Fitting an antibody Fv to an arginine-rich face of SdhE

A surface crowded with arginines asks two things of a binder: polar partners for the charged tips, and close packing along the long side chains. This site on SdhE, an FAD assembly factor from Pseudomonadota, adds a tryptophan in the middle and acidic residues nearby.

Target sequence: MDDEIELRKLRWRCRRGMRELDQLLGRWLEQCWRQSPTHERALFLQLLDSEDDRLWRWFLGHEVPEDAGLADLIARIRALPD

Starting Fv: VH: QVQLVESGGGVVQPGRSLRLSCAASGFTISKDNMHWVRQAPGKGLEWVAVIFYAGNIKYSVDSVKGRFTISRDNSKNTLFLQMNSLRAEDTAVYYCAKEMITFGSPLGLDVWGQGTTVTVSS VL: QSVLTQPPSVSAAPGQKVTISCSGSSSLDDDFNVSWYQQLPGTAPKLLIYDNNKRPSGIPDRFSGSKSGTSTTLGITGLQTGDEADYYCGTIDYSLSQWVFGGGTKLTVL

A model of the two together, with the target as the first chain:
Amino acid sequence: MDDEIELRKLRWRCRRGMRELDQLLGRWLEQCWRQSPTHERALFLQLLDSEDDRLWRWFLGHEVPEDAGLADLIARIRALPD
Amino acid sequence: QVQLVESGGGVVQPGRSLRLSCAASGFTISKDNMHWVRQAPGKGLEWVAVIFYAGNIKYSVDSVKGRFTISRDNSKNTLFLQMNSLRAEDTAVYYCAKEMITFGSPLGLDVWGQGTTVTVSS
Amino acid sequence: QSVLTQPPSVSAAPGQKVTISCSGSSSLDDDFNVSWYQQLPGTAPKLLIYDNNKRPSGIPDRFSGSKSGTSTTLGITGLQTGDEADYYCGTIDYSLSQWVFGGGTKLTVL
């Protein structure tokens, strides 16, 4: 798939209906996706495949995912400047 | 009750401008991607533009690029379409529509207004 | 070339079944999702089917949708004269970052 077409699809997929979550996911997508290596892109896609309730608990810090790569990615997303 | 109401249509000469408004009630548009769709007399539906929930991403159909600007004012719960350099082919009923929130799936347009009519003629 | 192609018209008798096709061009991804809209004369469009085959609340089950590859179909059973309307399919074309509609199909109930 063309990288630009995939980015366009992901813009829609980052909308989960929870304003704070949507802003966090969307910001990482726009700032980081193009520069990210294949493995990190795969982790982001895995993150977007997760249930919304689970995503929200992870981003609030109420739960830590078992996958260390996901946990690290979530931490980096949360740390991005506004 | 969820509702969208368009206003601002009218009869104008080519080259003039109009600003359409779409007032939402029963929900807050701040979480939603919002759309304009138009329909020329006797013709089918033509998508015009979208603005994303955060307001930072906008897309529009090629025939209106550079002339039409979609915008939103979340404090007034209102969507806008600024239409400049109007042409005869812009004559249509203009609908605003809300993009449906669905888990992980592409969306439909689930709430539509009743439309406002724009006529561009000499 | 239309991204979504629909027949311009279909007709059937009251009580019968009708199908309306909507074919996606080869430029769409295989996983594109279709929504269907009903437009009664003089009214705004109304969502009938989303995500290929799902019905919003309030849409009777005599309206159904299906998709196989690039070919999608709206089915309407138990036709009523009140079903006379224009029907549109729609999808997102990510290559253009645009929502697109088919040309519309006029249903006549005879």

Numbering runs sequentially along each chain, not by an antibody scheme. Binder residues are marked VH or VL. All structures and outcomes were computed rather than measured, with each effect taken from a comparison of predicted interfaces. Each design was judged against the parent sequence, meaning the best one up to that point.

Design 1 combined VL Y94->W and VL S95->Y. Both original residues hydrogen bonded to target R8 through their backbones, and the tyrosine lay against target K9 and W12. The pair was predicted to diminish binding. No reliable pose emerged, so crowding from the added aromatic bulk is only a possible explanation.

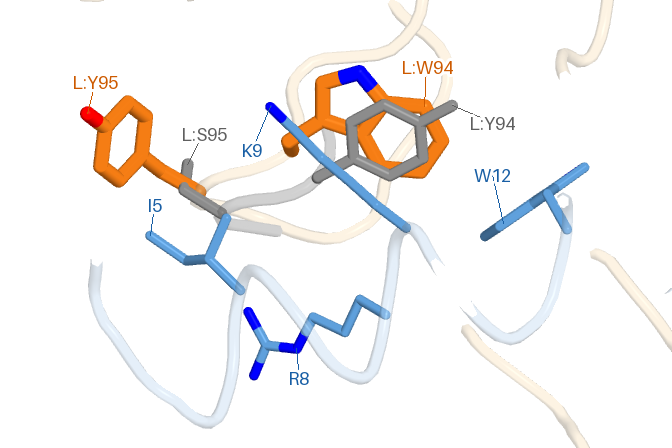
VL Y94->W and S95->Y, with old side chains in gray, new ones in orange, and target I5, R8, K9 and W12 in blue. Each close-up shows one of several predicted models, with close polar atoms joined by dashes; the text follows the consensus of the predictions, so the two can differ.

Design 2 made VH Y53->N and VL I92->R. The tyrosine had rested on target R15 and D22 and hydrogen bonded to the latter's backbone, while the isoleucine touched target W12. This design was inferior by the score. Its placement was uncertain, but both replacements traded packing surface for polarity, which may have been the cost.

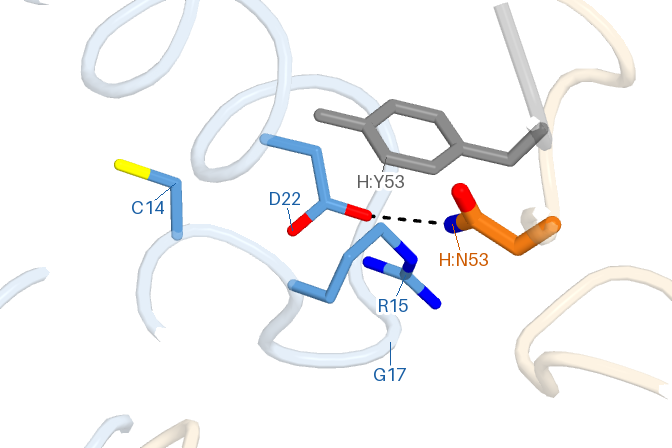
VH Y53->N beside target C14, R15, G17 and D22.

In design 3, VH I101->Q replaced a residue lying against target R15, and VL Y94->M replaced the ring next to target K9 and W12. Affinity was expected to fall sharply. The new contacts could not be assigned, though two flexible side chains plausibly fitted less snugly than a branched one and a ring.

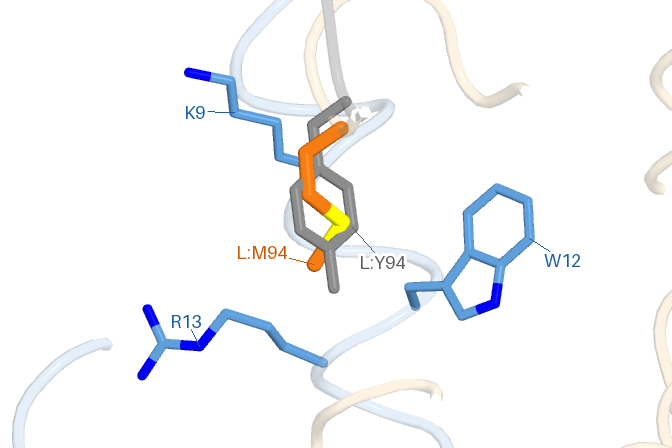
VL Y94->M near target K9, W12 and R13, with the old binder laid onto the new pose.

Design 4 changed two acids, through VH D32->S and VH E99->T. The aspartate had formed a salt bridge with target R15, and the glutamate a hydrogen bond with target W12. The calculation strongly disfavored the result and gave no dependable complex. Short, neutral hydroxyl side chains probably could not stand in for carboxylates against so basic a surface.

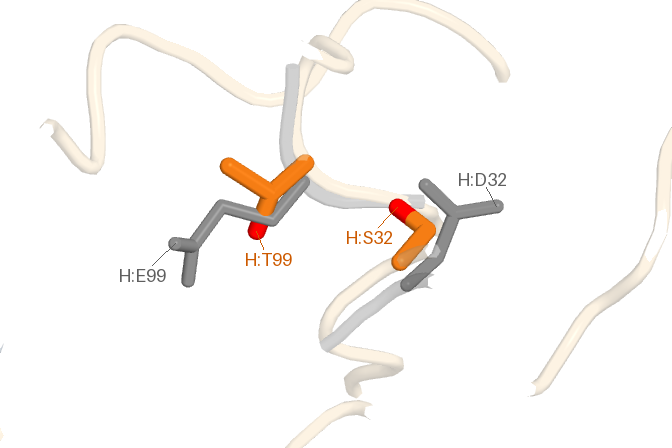
VH E99->T and D32->S, with the old binder overlaid on the new pose and no target residue close enough to draw.

Design 5 introduced VH F52->R and VH Y59->N. The phenylalanine had contacted target R11 and W12, and the tyrosine had hydrogen bonded to the first and leaned on the second. A much weaker binder was expected. The geometry was unresolved, but removing two rings while adding positive charge near an arginine seems a poor chemical match.

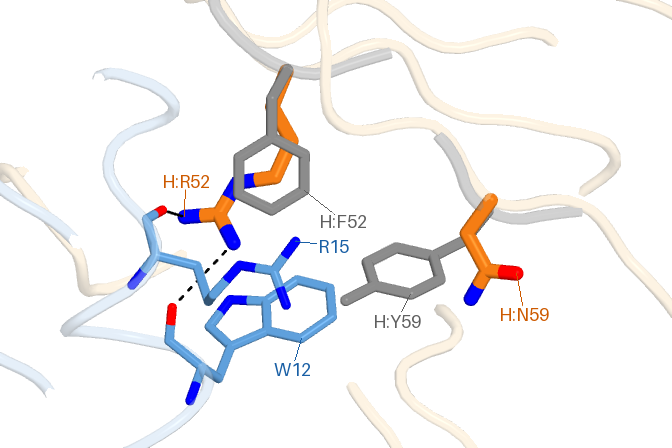
VH F52->R and Y59->N with target W12 and R15, the old binder superimposed on the new pose.

Design 6 paired VH D32->S with VH N33->F, changing the salt bridge partner of target R15 and an asparagine that only grazed target W12 and R15. Binding was predicted to diminish greatly, and no trustworthy pose was found. Suspicion falls on the lost aspartate, shared with design 4, although it was never replaced alone.

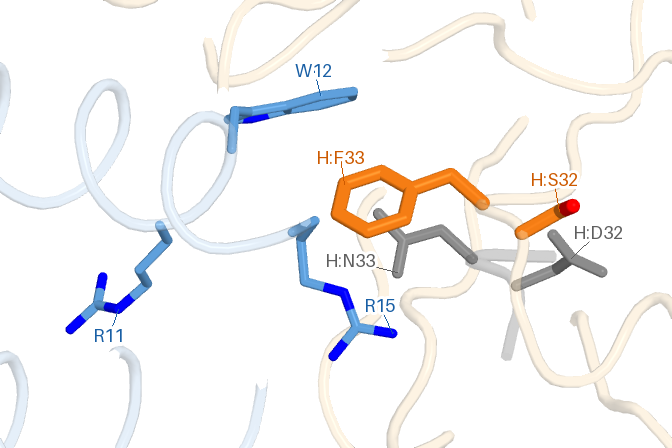
VH N33->F and D32->S near target R11, W12 and R15.

Design 7 took VH N33->F together with VH Y53->D and VH F103->K. The asparagine had skimmed target W12 and R15, the tyrosine had engaged target R15 and D22, and the phenylalanine had sat against target D52. By the score it was about level with the parent sequence, which was retained.

The new ring packed against target W12 and R15, and the lysine made a salt bridge to target E51 and a hydrogen bond to the backbone of target D49. VH G104 also gained a main-chain bond with target R15. However, VH D53 sat near the like charge of target D22, and hydrogen bonds were lost from VH M100 to target R15 and from VL Y94 and S97 to target R8. Gains and losses probably cancelled.

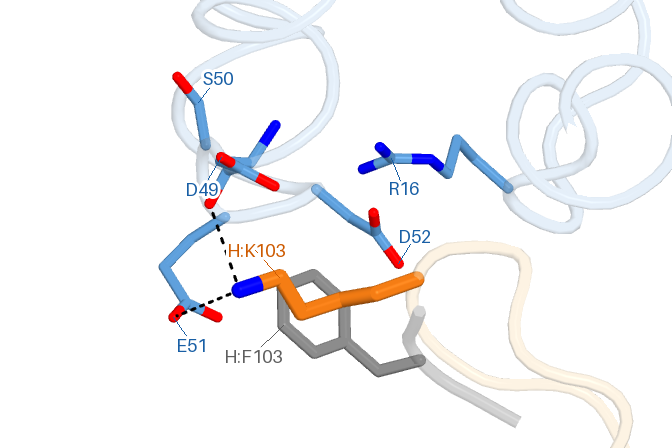
VH F103->K among target R16, D49, S50, E51 and D52.

Design 8 carried VL I92->M, at a contact with target W12, and VL S95->E, where the backbone bonded to target R8. These replacements were expected to reduce affinity. With the pose in doubt, the contacts offer no explanation, but simply adding an acid near an arginine was evidently not enough in this pairing.

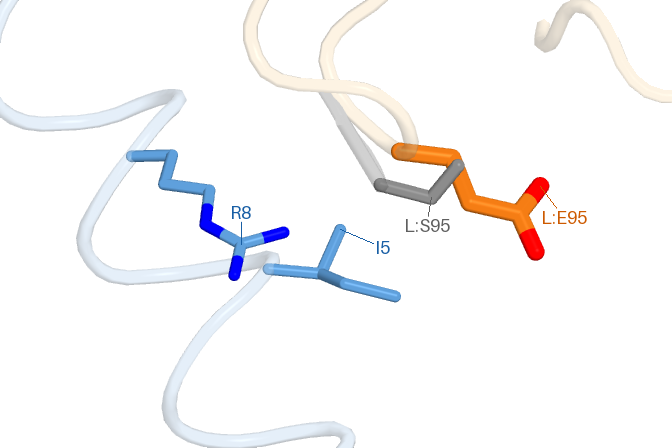
VL S95->E next to target I5 and R8.

Design 9 made VH N33->M and VH M100->S. The asparagine had lightly touched target W12 and R15, and the methionine's backbone had hydrogen bonded to that arginine. The design was far inferior by the score. It could not be placed reliably and the cause is unclear, especially as design 7 had accommodated a larger residue at VH 33.

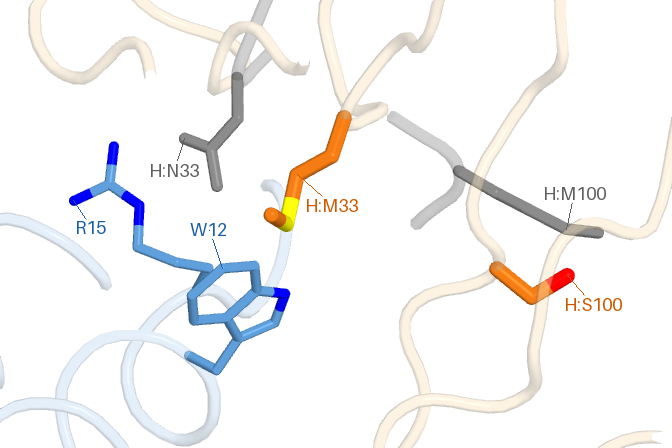
VH N33->M and M100->S beside target W12 and R15.

Design 10 altered two neighbors of target W12 with VH F52->M and VL I92->W, the phenylalanine having also touched target R11. It was expected to be a far weaker binder. No convincing arrangement was obtained. Taking a ring from one wall of the tryptophan's pocket and adding one to another may have spoiled its shape.

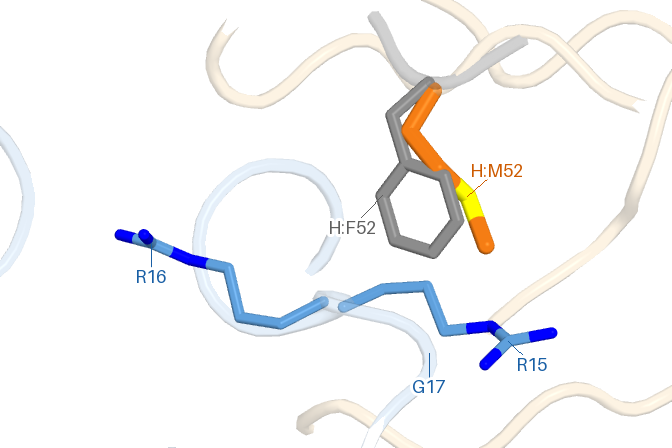
VH F52->M with target R15, R16 and G17, the old binder laid onto the new pose.

Design 11 combined VH K31->D and VH M100->G, both at residues that hydrogen bonded to target R15 through their backbones. The pair was predicted to boost binding, and this became the parent sequence. VH D31 lay against target R19 and formed a salt bridge with it, the glycine kept only a faint contact with target R15, and VH I101 gained packing against target R16. Reversing a positive charge near an arginine is an appealing explanation, but the glycine may also have let its loop settle closer.

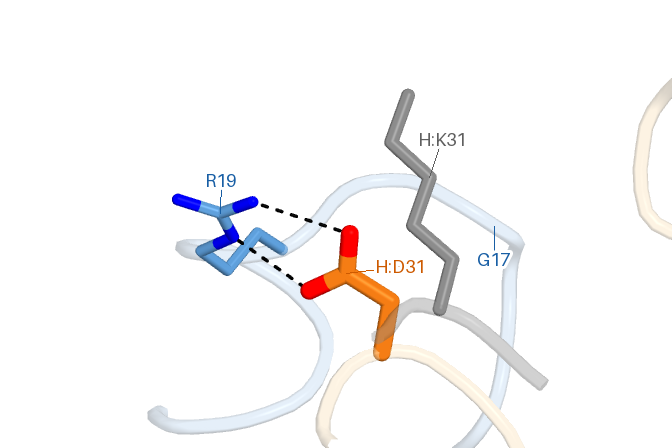
VH K31->D near target G17 and R19.

Design 12 added VL I92->R and VL S97->A, changing a contact with target W12 and a hydrogen bond to target R8, respectively. The calculation disfavored it. The new arginine still lay along the tryptophan, the alanine packed against target R8, and VH D31 gained a backbone bond to target R15. The cost may have come from putting a charge into a nonpolar contact, or from losing the serine's bond.

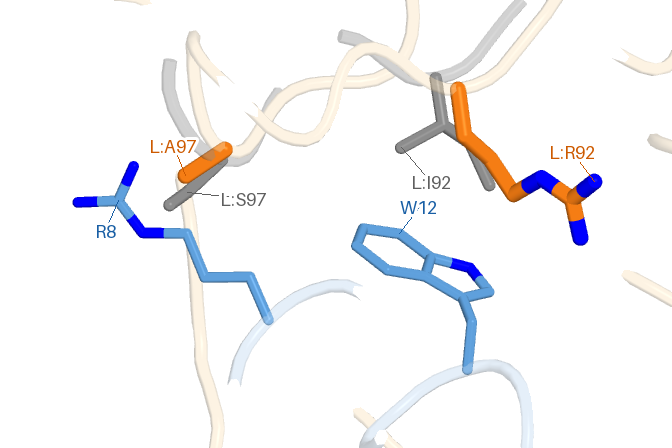
VL S97->A and I92->R with target R8 and W12.

In design 13, VH I57->G removed a side chain resting on target R11, and VL D29->S removed the acid bridging to target K9. A large reduction in affinity was expected. Neither new residue held a steady contact, and VH Y59 no longer packed against target W12. New contacts from VH N56 to target E30 and from the VH D31 backbone to target R15 apparently did not compensate. The isoleucine may have braced the nearby tyrosine as well as touching the target.

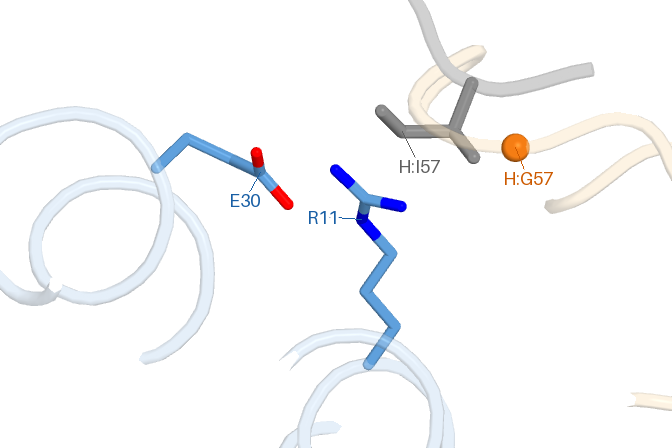
VH I57->G beside target R11 and E30.

Design 14 made VH N33->S, at the glancing contact with target W12 and R15, and VH G104->K, where the backbone bonded to target D52. Binding was predicted to diminish markedly. The pose was unreliable, but a lysine might have crowded the loop or restricted a conformation open to glycine.

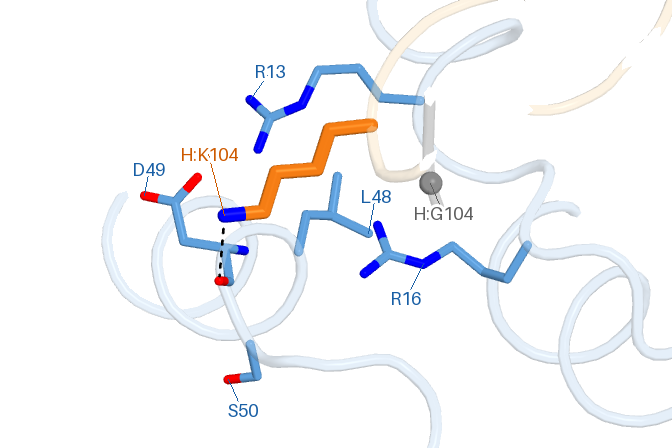
VH G104->K near target R13, R16, L48, D49 and S50, with the old binder overlaid on the new pose.

Design 15 used VH G104->S and VL S95->N, whose original backbones bonded to target D52 and R8, respectively. It was heavily disfavored by the calculation. The asparagine preserved its bond, whereas the new serine lost the one to target D52 and merely brushed that residue and target R16. This suggests that even a small side chain at VH 104 disturbed the loop's fit.

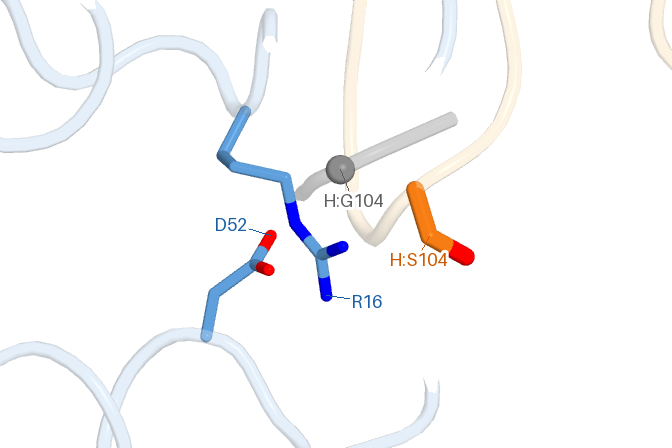
VH G104->S with target R16 and D52.

Design 16 joined VH N56->D, at a marginal contact with target E30, to VL I92->R, at the contact with target W12. It was expected to bind much more weakly than the parent sequence, and its position on the target was uncertain. Repulsion between the two acids may have compounded an unsuitable charge beside the tryptophan.

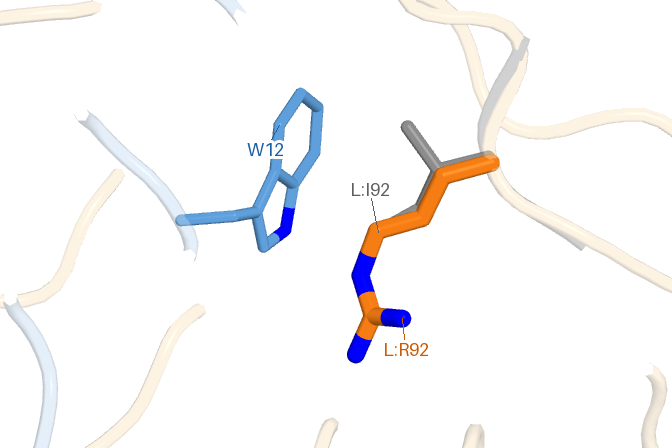
VL I92->R next to target W12.

Design 17 trimmed two residues with VH I101->V and VL S97->A. The isoleucine had touched target R15, R16 and G17, and the serine had hydrogen bonded to target R8. The combination was expected to enhance affinity and became the parent sequence. The valine kept both arginine contacts, the alanine rested on target R8, and VH G104 gained a backbone-to-backbone bond with target R16. A shorter branch may have let the loop approach more closely. Since design 12 shared the alanine, its setback more likely came from VL I92->R.

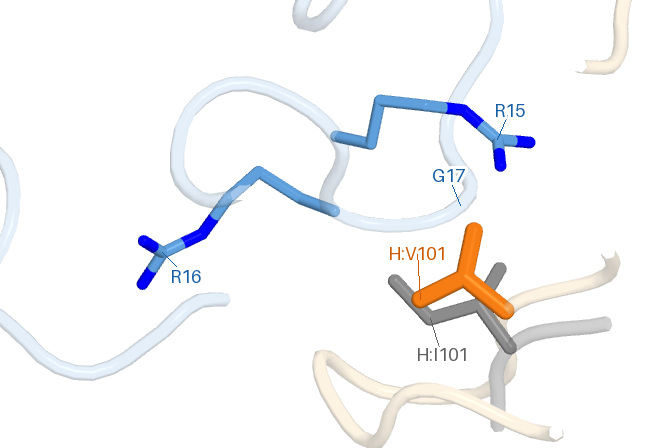
VH I101->V beside target R15, R16 and G17.

Design 18 brought together VH A54->N, VL D29->S and VL N33->K. Only the aspartate had held a steady contact, its salt bridge to target K9. The design was superior by the score, and all three replacements were kept. VH N54 just reached target E30, VL S29 scarcely met target K9, and VL K33 had no consistent partner, so these contacts do not explain the gain. Target K9 was paired with VL D31 in this complex, which may have made the other aspartate dispensable. That also points toward VH I57->G as the likelier problem in design 13.

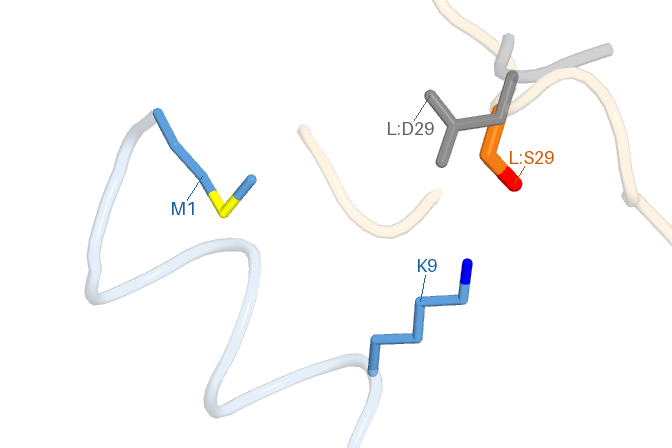
VL D29->S near target M1 and K9.

Design 18 was the best overall and was expected to be a far stronger binder than the start. It carried VH K31->D, A54->N, M100->G and I101->V, along with VL D29->S, N33->K and S97->A.

Final Fv: VH: QVQLVESGGGVVQPGRSLRLSCAASGFTISDDNMHWVRQAPGKGLEWVAVIFYNGNIKYSVDSVKGRFTISRDNSKNTLFLQMNSLRAEDTAVYYCAKEGVTFGSPLGLDVWGQGTTVTVSS VL: QSVLTQPPSVSAAPGQKVTISCSGSSSLSDDFKVSWYQQLPGTAPKLLIYDNNKRPSGIPDRFSGSKSGTSTTLGITGLQTGDEADYYCGTIDYSLAQWVFGGGTKLTVL

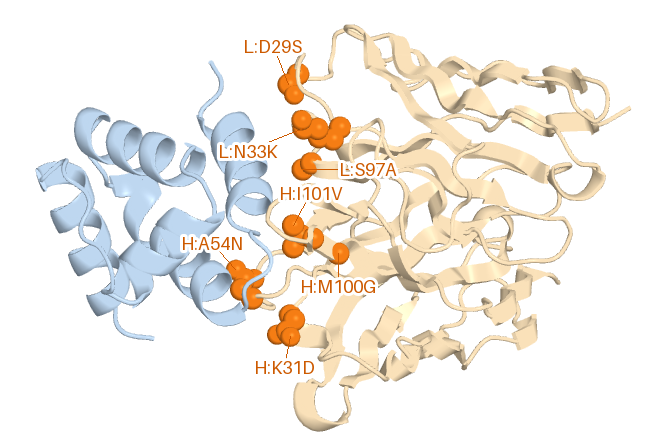
The whole final complex, with the target in pale blue, the binder in pale orange and side chains that differ from the start as orange spheres.

The predictions favored a binder built around target W12 and R15. The tryptophan was surrounded by aromatic VH F52, VH Y59 and VL Y94 and by branched, nonpolar VL I92, with a hydrogen bond to VH E99. The arginine took a salt bridge from VH D32 and packing from VH N33, Y53 and V101. Farther out, the favored arrangement had acids at VH 31 and VL 31 facing target R19 and K9, an isoleucine at VH 57 against target R11, and the backbones of VL 94 and 95 holding target R8. Small residues suited the VH loop beside target R15 and R16, with glycine at 100 and 104 and valine at 101.

The calculations generally disfavored designs that stripped the central rings or acids, put charge or extra bulk at VL 92, or gave VH 104 a side chain. New acids facing target D22 or E30 also looked unhelpful. Because replacements always came in groups, these preferences for individual positions remain inferences.